Researcher: The target is the archaeal large ribosomal subunit protein uL13.

Target sequence: MTVIDAEGAILGRLASEVAKRVLRGEEIVIVNAEMVVITGNKDWIIKTYQEEREKKNVANPRRFGPKFPRRPDDILRRTIRKMLPYKKPKGREAFKRVKVYVGNPKNLTVDEKISHKLNTTKYITLAELSKHLGAKF

Starting nanobody: QVQLVESGGGLVQAGGSLRLSCAASGYPFSRLRFGWYRQAPGKERELVAGITSRGRYTYYADSVKGRFTISRDNAKNTVYLQMNSLKPEDTAVYYCAAGRYPDNEFEYWGQGTQVTVSS

The predicted pose of the binder on its target:
Amino acid sequence: MTVIDAEGAILGRLASEVAKRVLRGEEIVIVNAEMVVITGNKDWIIKTYQEEREKKNVANPRRFGPKFPRRPDDILRRTIRKMLPYKKPKGREAFKRVKVYVGNPKNLTVDEKISHKLNTTKYITLAELSKHLGAKF
Amino acid sequence: QVQLVESGGGLVQAGGSLRLSCAASGYPFSRLRFGWYRQAPGKERELVAGITSRGRYTYYADSVKGRFTISRDNAKNTVYLQMNSLKPEDTAVYYCAAGRYPDNEFEYWGQGTQVTVSS
Repeated sequence: MTVIDAEGAILGRLASEVAKRVLRGEEIVIVNAEMVVITGNKDWIIKTYQEEREKKNVANPRRFGPKFPRRPDDILRRTIRKMLPYKKPKGREAFKRVKVYVGNPKNLTVDEKISHKLNTTKYITLAELSKHLGAKF
Repeated sequence: QVQLVESGGGLVQAGGSLRLSCAASGYPFSRLRFGWYRQAPGKERELVAGITSRGRYTYYADSVKGRFTISRDNAKNTVYLQMNSLKPEDTAVYYCAAGRYPDNEFEYWGQGTQVTVSS
């Protein structure tokens, strides 16, 4: 089990690295998911996620199915899932090796920090994005 | 594979108007979000307008707000950029971009169309 502090990590890069490692069999816990960032124009990013939140899930039409995730940990976990071959058993087993937390509620000792240099001042944290989506965390 | 083809560029006098078109194929159009980027000589490519997959939300850069309008026509599988009150500073190659997922990165790009605004 590897505990990763994700503060300052770029969402797509972090998710890709974690997906590769769990496919190899590594068990990973990510803490501080709310401090992960998405680079780019804030207003555009918020609007894109807001529209996804407003979509209906047609897989279960008699009740509103799960909406697009709002919480930082759920957004990160979904991003990792998209990078796994989830239709295959290997991908589903790899996804079971991922745990993601807002903050560090279990007071786990951090083994590794993943952060990325930002070459831009245009970014949003998952915390701020999630607040715009109406999440409490 | 998504294909994007821009058209409608050309030479126009300052204060004039142009309408750019971007025809999309190879993926369900209603599932794509779109952006228009521009790149002037010696400058970085910049996002000037965006429209979400259902068209509920739009984005405009401050430099084009009130002058440019992005729209989509799902019946024609086409995205438009209406450019009014054009300035010489709007001279650039304009690119249509499309993406399937809600992040700031666009996966698919057109070849670009030149817009030249003369004084």

Modeller: All structures and binding outcomes here are predictions, with no experimental measurements behind them.

Researcher: Numbering sequentially along each chain, binder Y57 in CDR2 lies against the target's helical K47, Q50, E51 and E54, hydrogen-bonding to E54. Is Y57→H an improvement or a regression?

Modeller: A predicted regression. Histidine keeps target K47 and E51 but loses Q50 and E54, and binder G55 and T58 lose backbone hydrogen bonds. The smaller ring probably cannot span this stretch of helix.

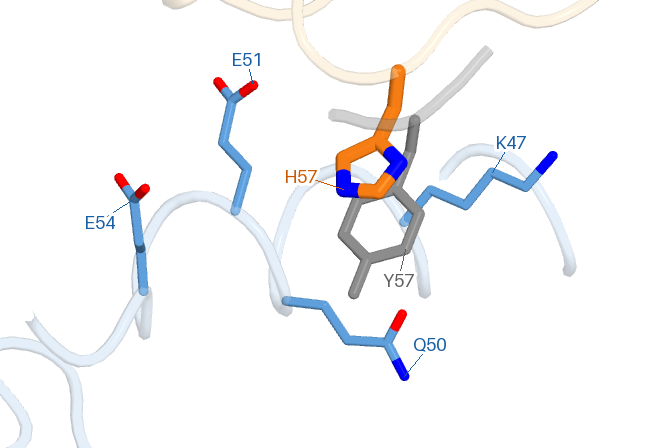
Y57→H beside target K47, Q50, E51 and E54, with the old side chain gray, the new one orange and target residues blue. Dashes in these pictures mark polar contacts in a single prediction; the text follows the consensus of the predictions, so the two can differ.

Researcher: The backbone of G55 in CDR2 hydrogen-bonds to target E51. Does G55→I improve affinity?

Modeller: No, predicted affinity drops sharply. No reliable bound arrangement emerges, so I can only infer that this turn needs glycine's flexibility or small size.

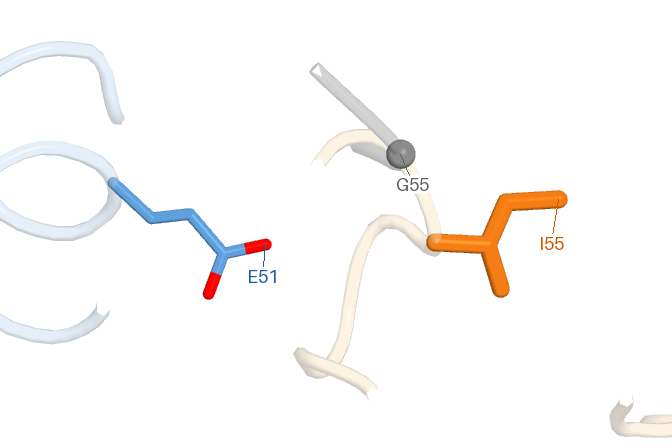
G55→I with target E51.

Researcher: Would Y57→A, removing the binder's ring from target K47, Q50, E51 and E54, raise or lower binding?

Modeller: Lower it, by prediction. Alanine only grazes target W44 and E51. Binder G55 loses its bond to E51, and binder R56 its salt bridge to E54, suggesting that the ring also steadies its neighbours.

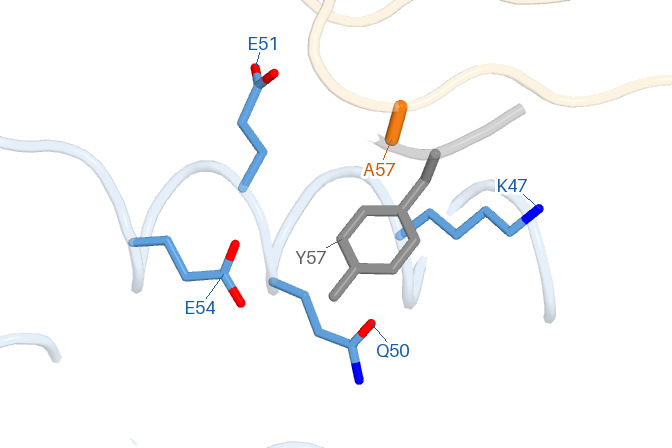
Y57→A with target K47, Q50, E51 and E54.

Researcher: R54 in CDR2 rests against target E51 and K55, with a backbone hydrogen bond to E51. What does R54→S do to the complex?

Modeller: It is predicted to weaken it. Serine keeps the backbone bond and adds a side-chain bond to target E51, but K55 contact goes, as do the backbone bonds from binder G55 and R56. The new bond apparently cannot repay those losses.

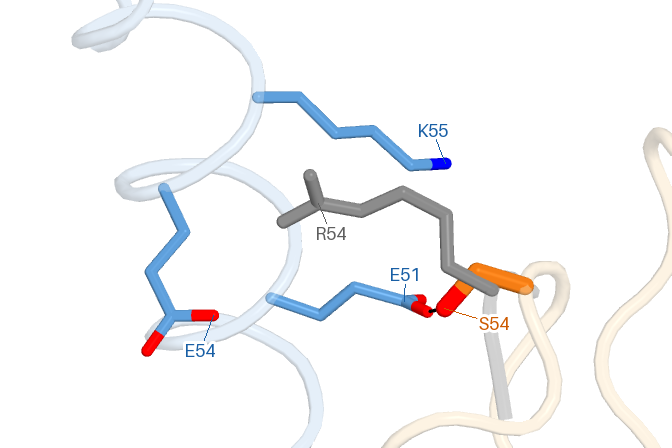
R54→S with target E51, E54 and K55.

Researcher: What happens to affinity with Y57→V, which replaces the same tyrosine along target K47, Q50, E51 and E54?

Modeller: Computed affinity falls. Valine reaches only K47 and E51, and binder S53 and R54 lose hydrogen bonds to E51. As with histidine and alanine, tyrosine's reach and hydroxyl seem to be missed.

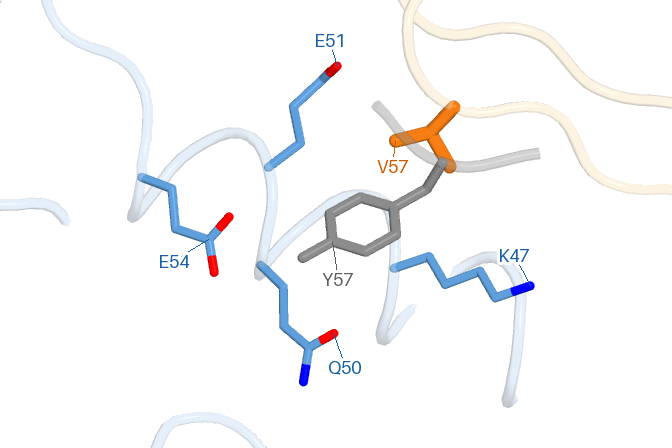
Y57→V with target K47, Q50, E51 and E54.

Researcher: T52 in CDR2 sits against target W44 and E51 and hydrogen-bonds to E51. Could T52→L give a tighter hold?

Modeller: No, the predicted hold is far looser, with no dependable placement of the binder. Leucine lacks the hydroxyl and is probably too bulky here.

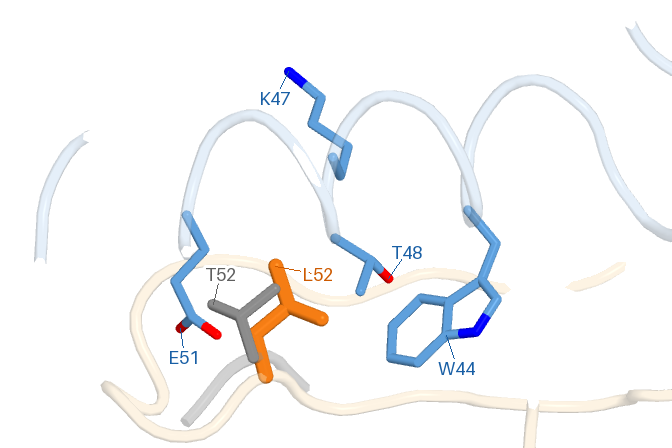
T52→L with target W44, K47, T48 and E51.

Researcher: D103 in CDR3 only brushes target Y49. Is the D103Y mutant, changing that position D103→Y, an improvement over the starting design?

Modeller: A predicted improvement, and it becomes the current lead. Tyrosine reaches target L11, G12, T79 and M83, a largely nonpolar patch that probably suits a ring better than a carboxylate. Binder R33 also gains contact with target W44 and T48 and a salt bridge to E52, although binder Y101, P102 and N104 give up some interactions.

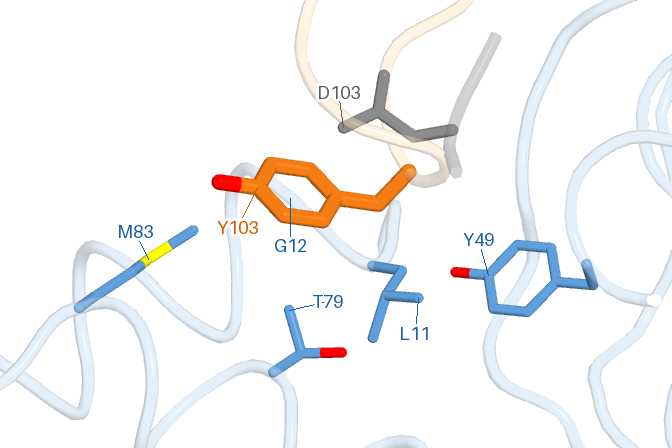
D103→Y with target L11, G12, Y49, T79 and M83.

Researcher: G50 in CDR2 makes marginal contact with target W44. Relative to the current lead, would G50→P raise or lower binding?

Modeller: It is expected to lower it greatly. Proline meets W44 and binder R54 gains a salt bridge to target E54, but framework L47 leaves W44, and binder R33 loses target T48 and E52. Proline's rigid backbone may distort the base of CDR2.

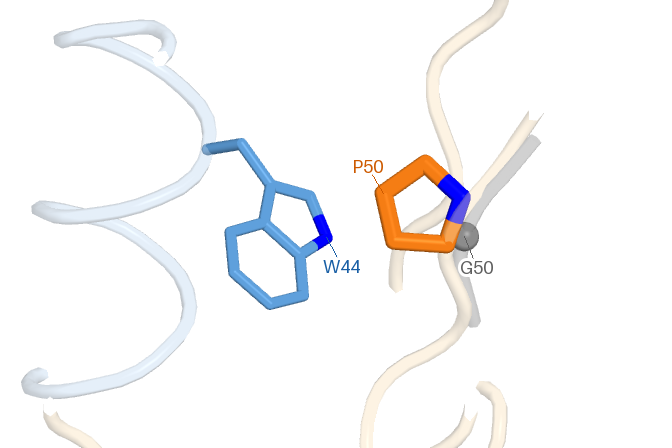
G50→P with target W44, the old binder laid onto the new pose.

Researcher: F106 in CDR3 leans on target W44. What does F106→Y do to the strength of the complex?

Modeller: It weakens the modelled complex. Tyrosine hardly reaches W44. The CDR3 interactions lost with D103→Y return, but binder R33 loses target W44, T48 and E52. The added hydroxyl may fit poorly beside the tryptophan and shift the loop.

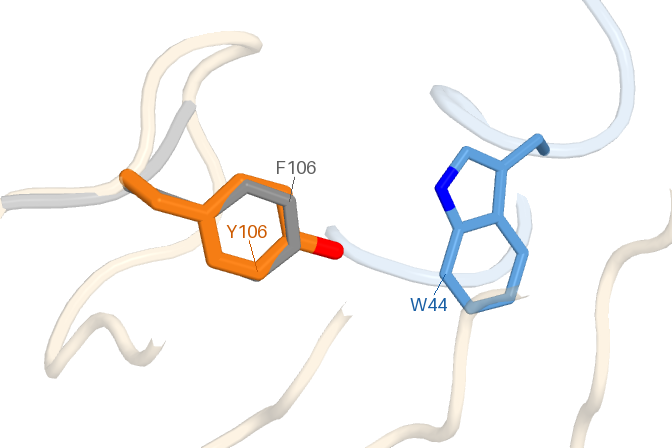
F106→Y with target W44, the old binder laid onto the new pose.

Researcher: P102 in CDR3 contacts target Y49 and E52. What happens to affinity with P102→T?

Modeller: Predicted affinity rises, so the current lead now carries D103→Y/P102→T. Threonine keeps both contacts, adds target T48 and hydrogen-bonds to Y49. Its hydroxyl, which proline lacks, plausibly outweighs the loss of binder R33's salt bridge to E52.

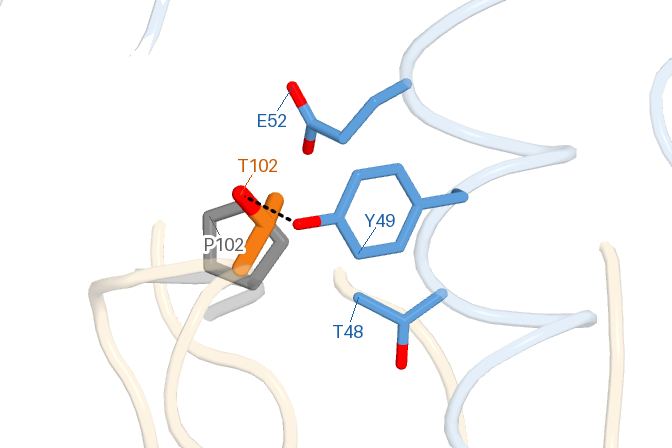
P102→T with target T48, Y49 and E52.

Researcher: I51 in CDR2 scarcely meets target W44. Could I51→L tighten the hold?

Modeller: No, the computed hold stays similar, and I51 is kept. Leucine is just as peripheral. Binder T52 gains contact with target K47 while binder S53 loses a hydrogen bond to target K55, perhaps an even trade.

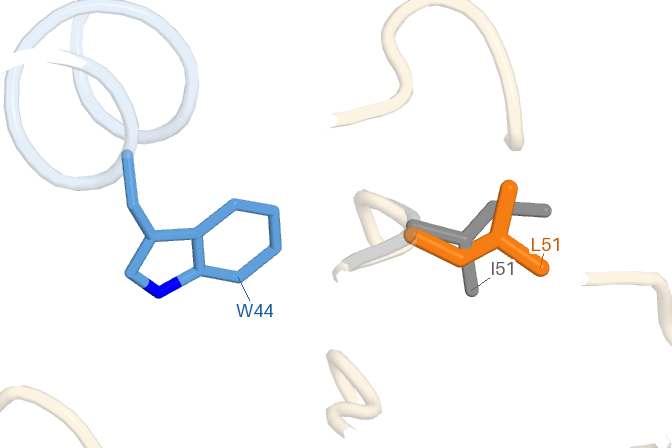
I51→L with target W44.

Researcher: Back at binder G50, on the fringe of target W44, is G50→S an improvement or a regression?

Modeller: Neither; it is predicted to perform on par, so glycine stays. Serine settles against W44, binder R33 regains its salt bridge to target E52, and binder R56 loses packing against target E51. A small side chain seems tolerable, which points to proline's geometry as the earlier problem.

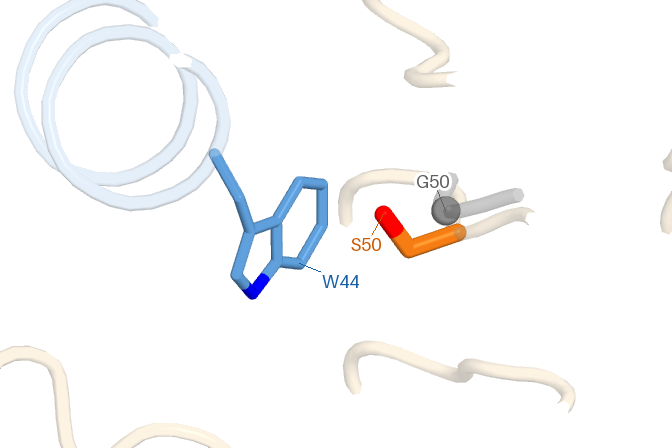
G50→S with target W44.

Researcher: Binder T52 touches target W44 and E51 and hydrogen-bonds to the latter. Does T52→S improve affinity?

Modeller: No, modelled affinity drops steeply. Serine keeps the hydrogen bond but loses the packing against both residues, and binder L47, S53 and G55 lose interactions too. Taken with leucine, this suggests that the site needs threonine's compact pairing of methyl and hydroxyl.

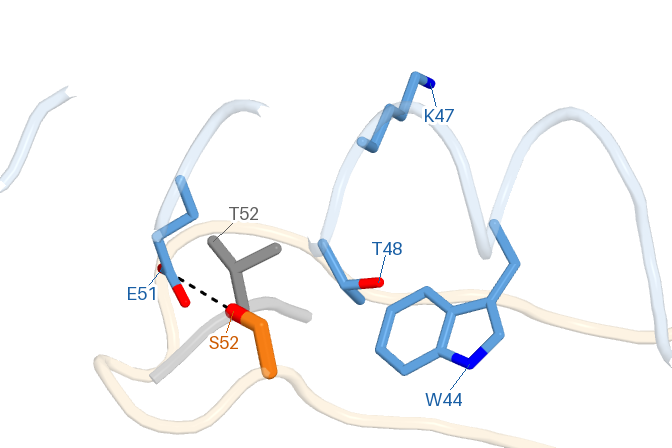
T52→S with target W44, K47, T48 and E51.

Researcher: E107 in CDR3 has no lasting contact with the target. Would E107→D raise or lower binding?

Modeller: Raise it, the prediction says, making the current lead D103→Y/P102→T/E107→D. Aspartate makes no stable contact either, but binder T102 gains a backbone hydrogen bond to target Y49 while losing T48. An indirect effect on loop shape is possible, though the contacts do not settle the cause.

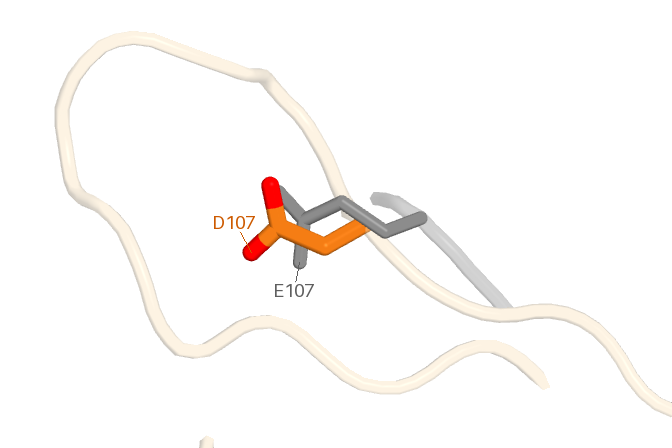
E107→D, with no target residue near enough to draw.

Researcher: R56 in CDR2 lies against target E51 and E54, with a backbone bond to E51 and a salt bridge to E54. What does R56→N do to the complex?

Modeller: Nothing notable to its predicted strength, and arginine stays. Asparagine retains only the backbone bond, which suggests that the salt bridge adds little, as is common for charge pairs exposed to water.

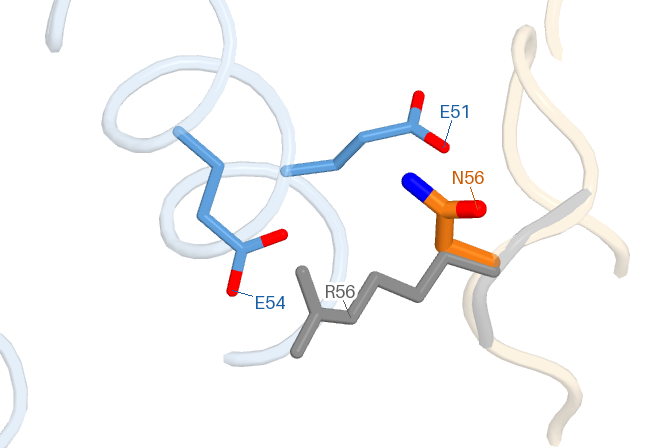
R56→N with target E51 and E54.

Researcher: What happens to affinity with I51→V, where the binder's isoleucine just skims target W44?

Modeller: Computed affinity holds steady, and the change is not adopted. Valine also only skims W44. As with leucine, a similar nonpolar side chain seems to serve equally well.

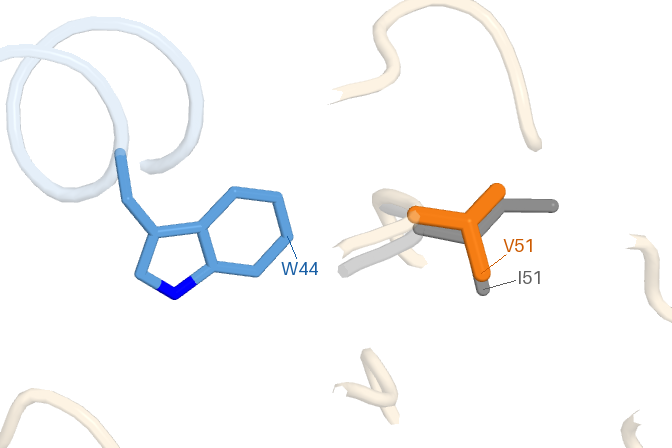
I51→V with target W44.

Researcher: F34 in CDR1 has only faint contact with target W44. Could F34→R give a tighter hold?

Modeller: No, the expected hold is similar, so F34 remains. Arginine is equally marginal. Binder R33 gains a hydrogen bond to target T48, and binder T52 and T102 gain contact with target K47 and T48 respectively. The contacts do not explain why this brings no benefit.

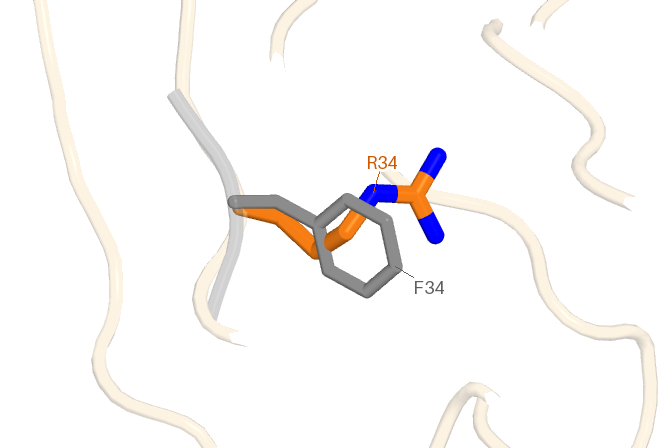
F34→R, with no target residue near enough to draw.

Researcher: R33 in CDR1 rests on target W44 and T48. Is the R33→L mutant an improvement or a regression?

Modeller: A large predicted regression. Leucine still touches both, and binder T52 and T102 gain contact with T48, but T102 loses its backbone bond to target Y49. Arginine's length or its charge near target E52 may matter, though the contacts hardly account for so large a drop.

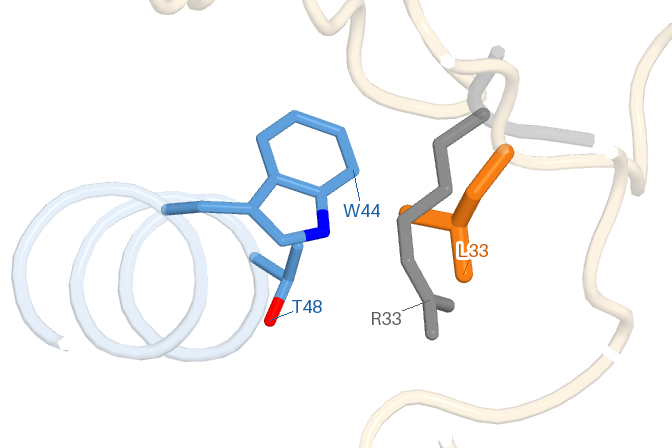
R33→L with target W44 and T48.

Researcher: Which design comes out best overall?

Modeller: The one carrying P102→T/D103→Y/E107→D. It is predicted to bind far better than the starting nanobody, with a confidently modelled interface.

Final sequence: QVQLVESGGGLVQAGGSLRLSCAASGYPFSRLRFGWYRQAPGKERELVAGITSRGRYTYYADSVKGRFTISRDNAKNTVYLQMNSLKPEDTAVYYCAAGRYTYNEFDYWGQGTQVTVSS

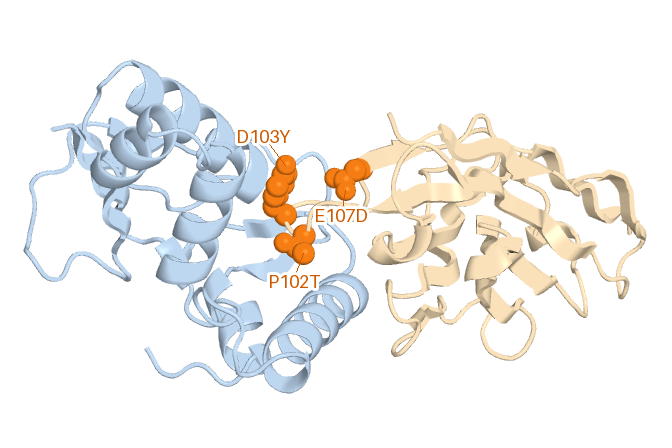
The whole final complex, with the target pale blue, the binder pale orange and the side chains from P102→T/D103→Y/E107→D as orange spheres.

Researcher: What does this target want from a binder?

Modeller: The predictions favor a CDR2 that surrounds target E51 with hydrogen bonds, many from the backbone of binder residues 53 to 56. They favor threonine at 52, arginine over serine at 54, glycine at 55, and tyrosine at 57 stretching along the helix to target E54. Target W44 is the other anchor, met by binder R33, L47, T52, Y59, E105 and F106. There, arginine is preferred to leucine at 33, and phenylalanine to tyrosine at 106.

The predicted gains all come from CDR3: a small hydrogen-bonding threonine at 102 for target Y49, an aromatic tyrosine at 103 for the patch around target L11 and M83, and aspartate at 107, apparently acting indirectly. Binder positions 34, 51 and 56 tolerate the changes tried, as 50 does serine, without benefit. The predictions argue against proline at 50, bulk at 55, a smaller residue at 57, and either enlarging or trimming the threonine at 52.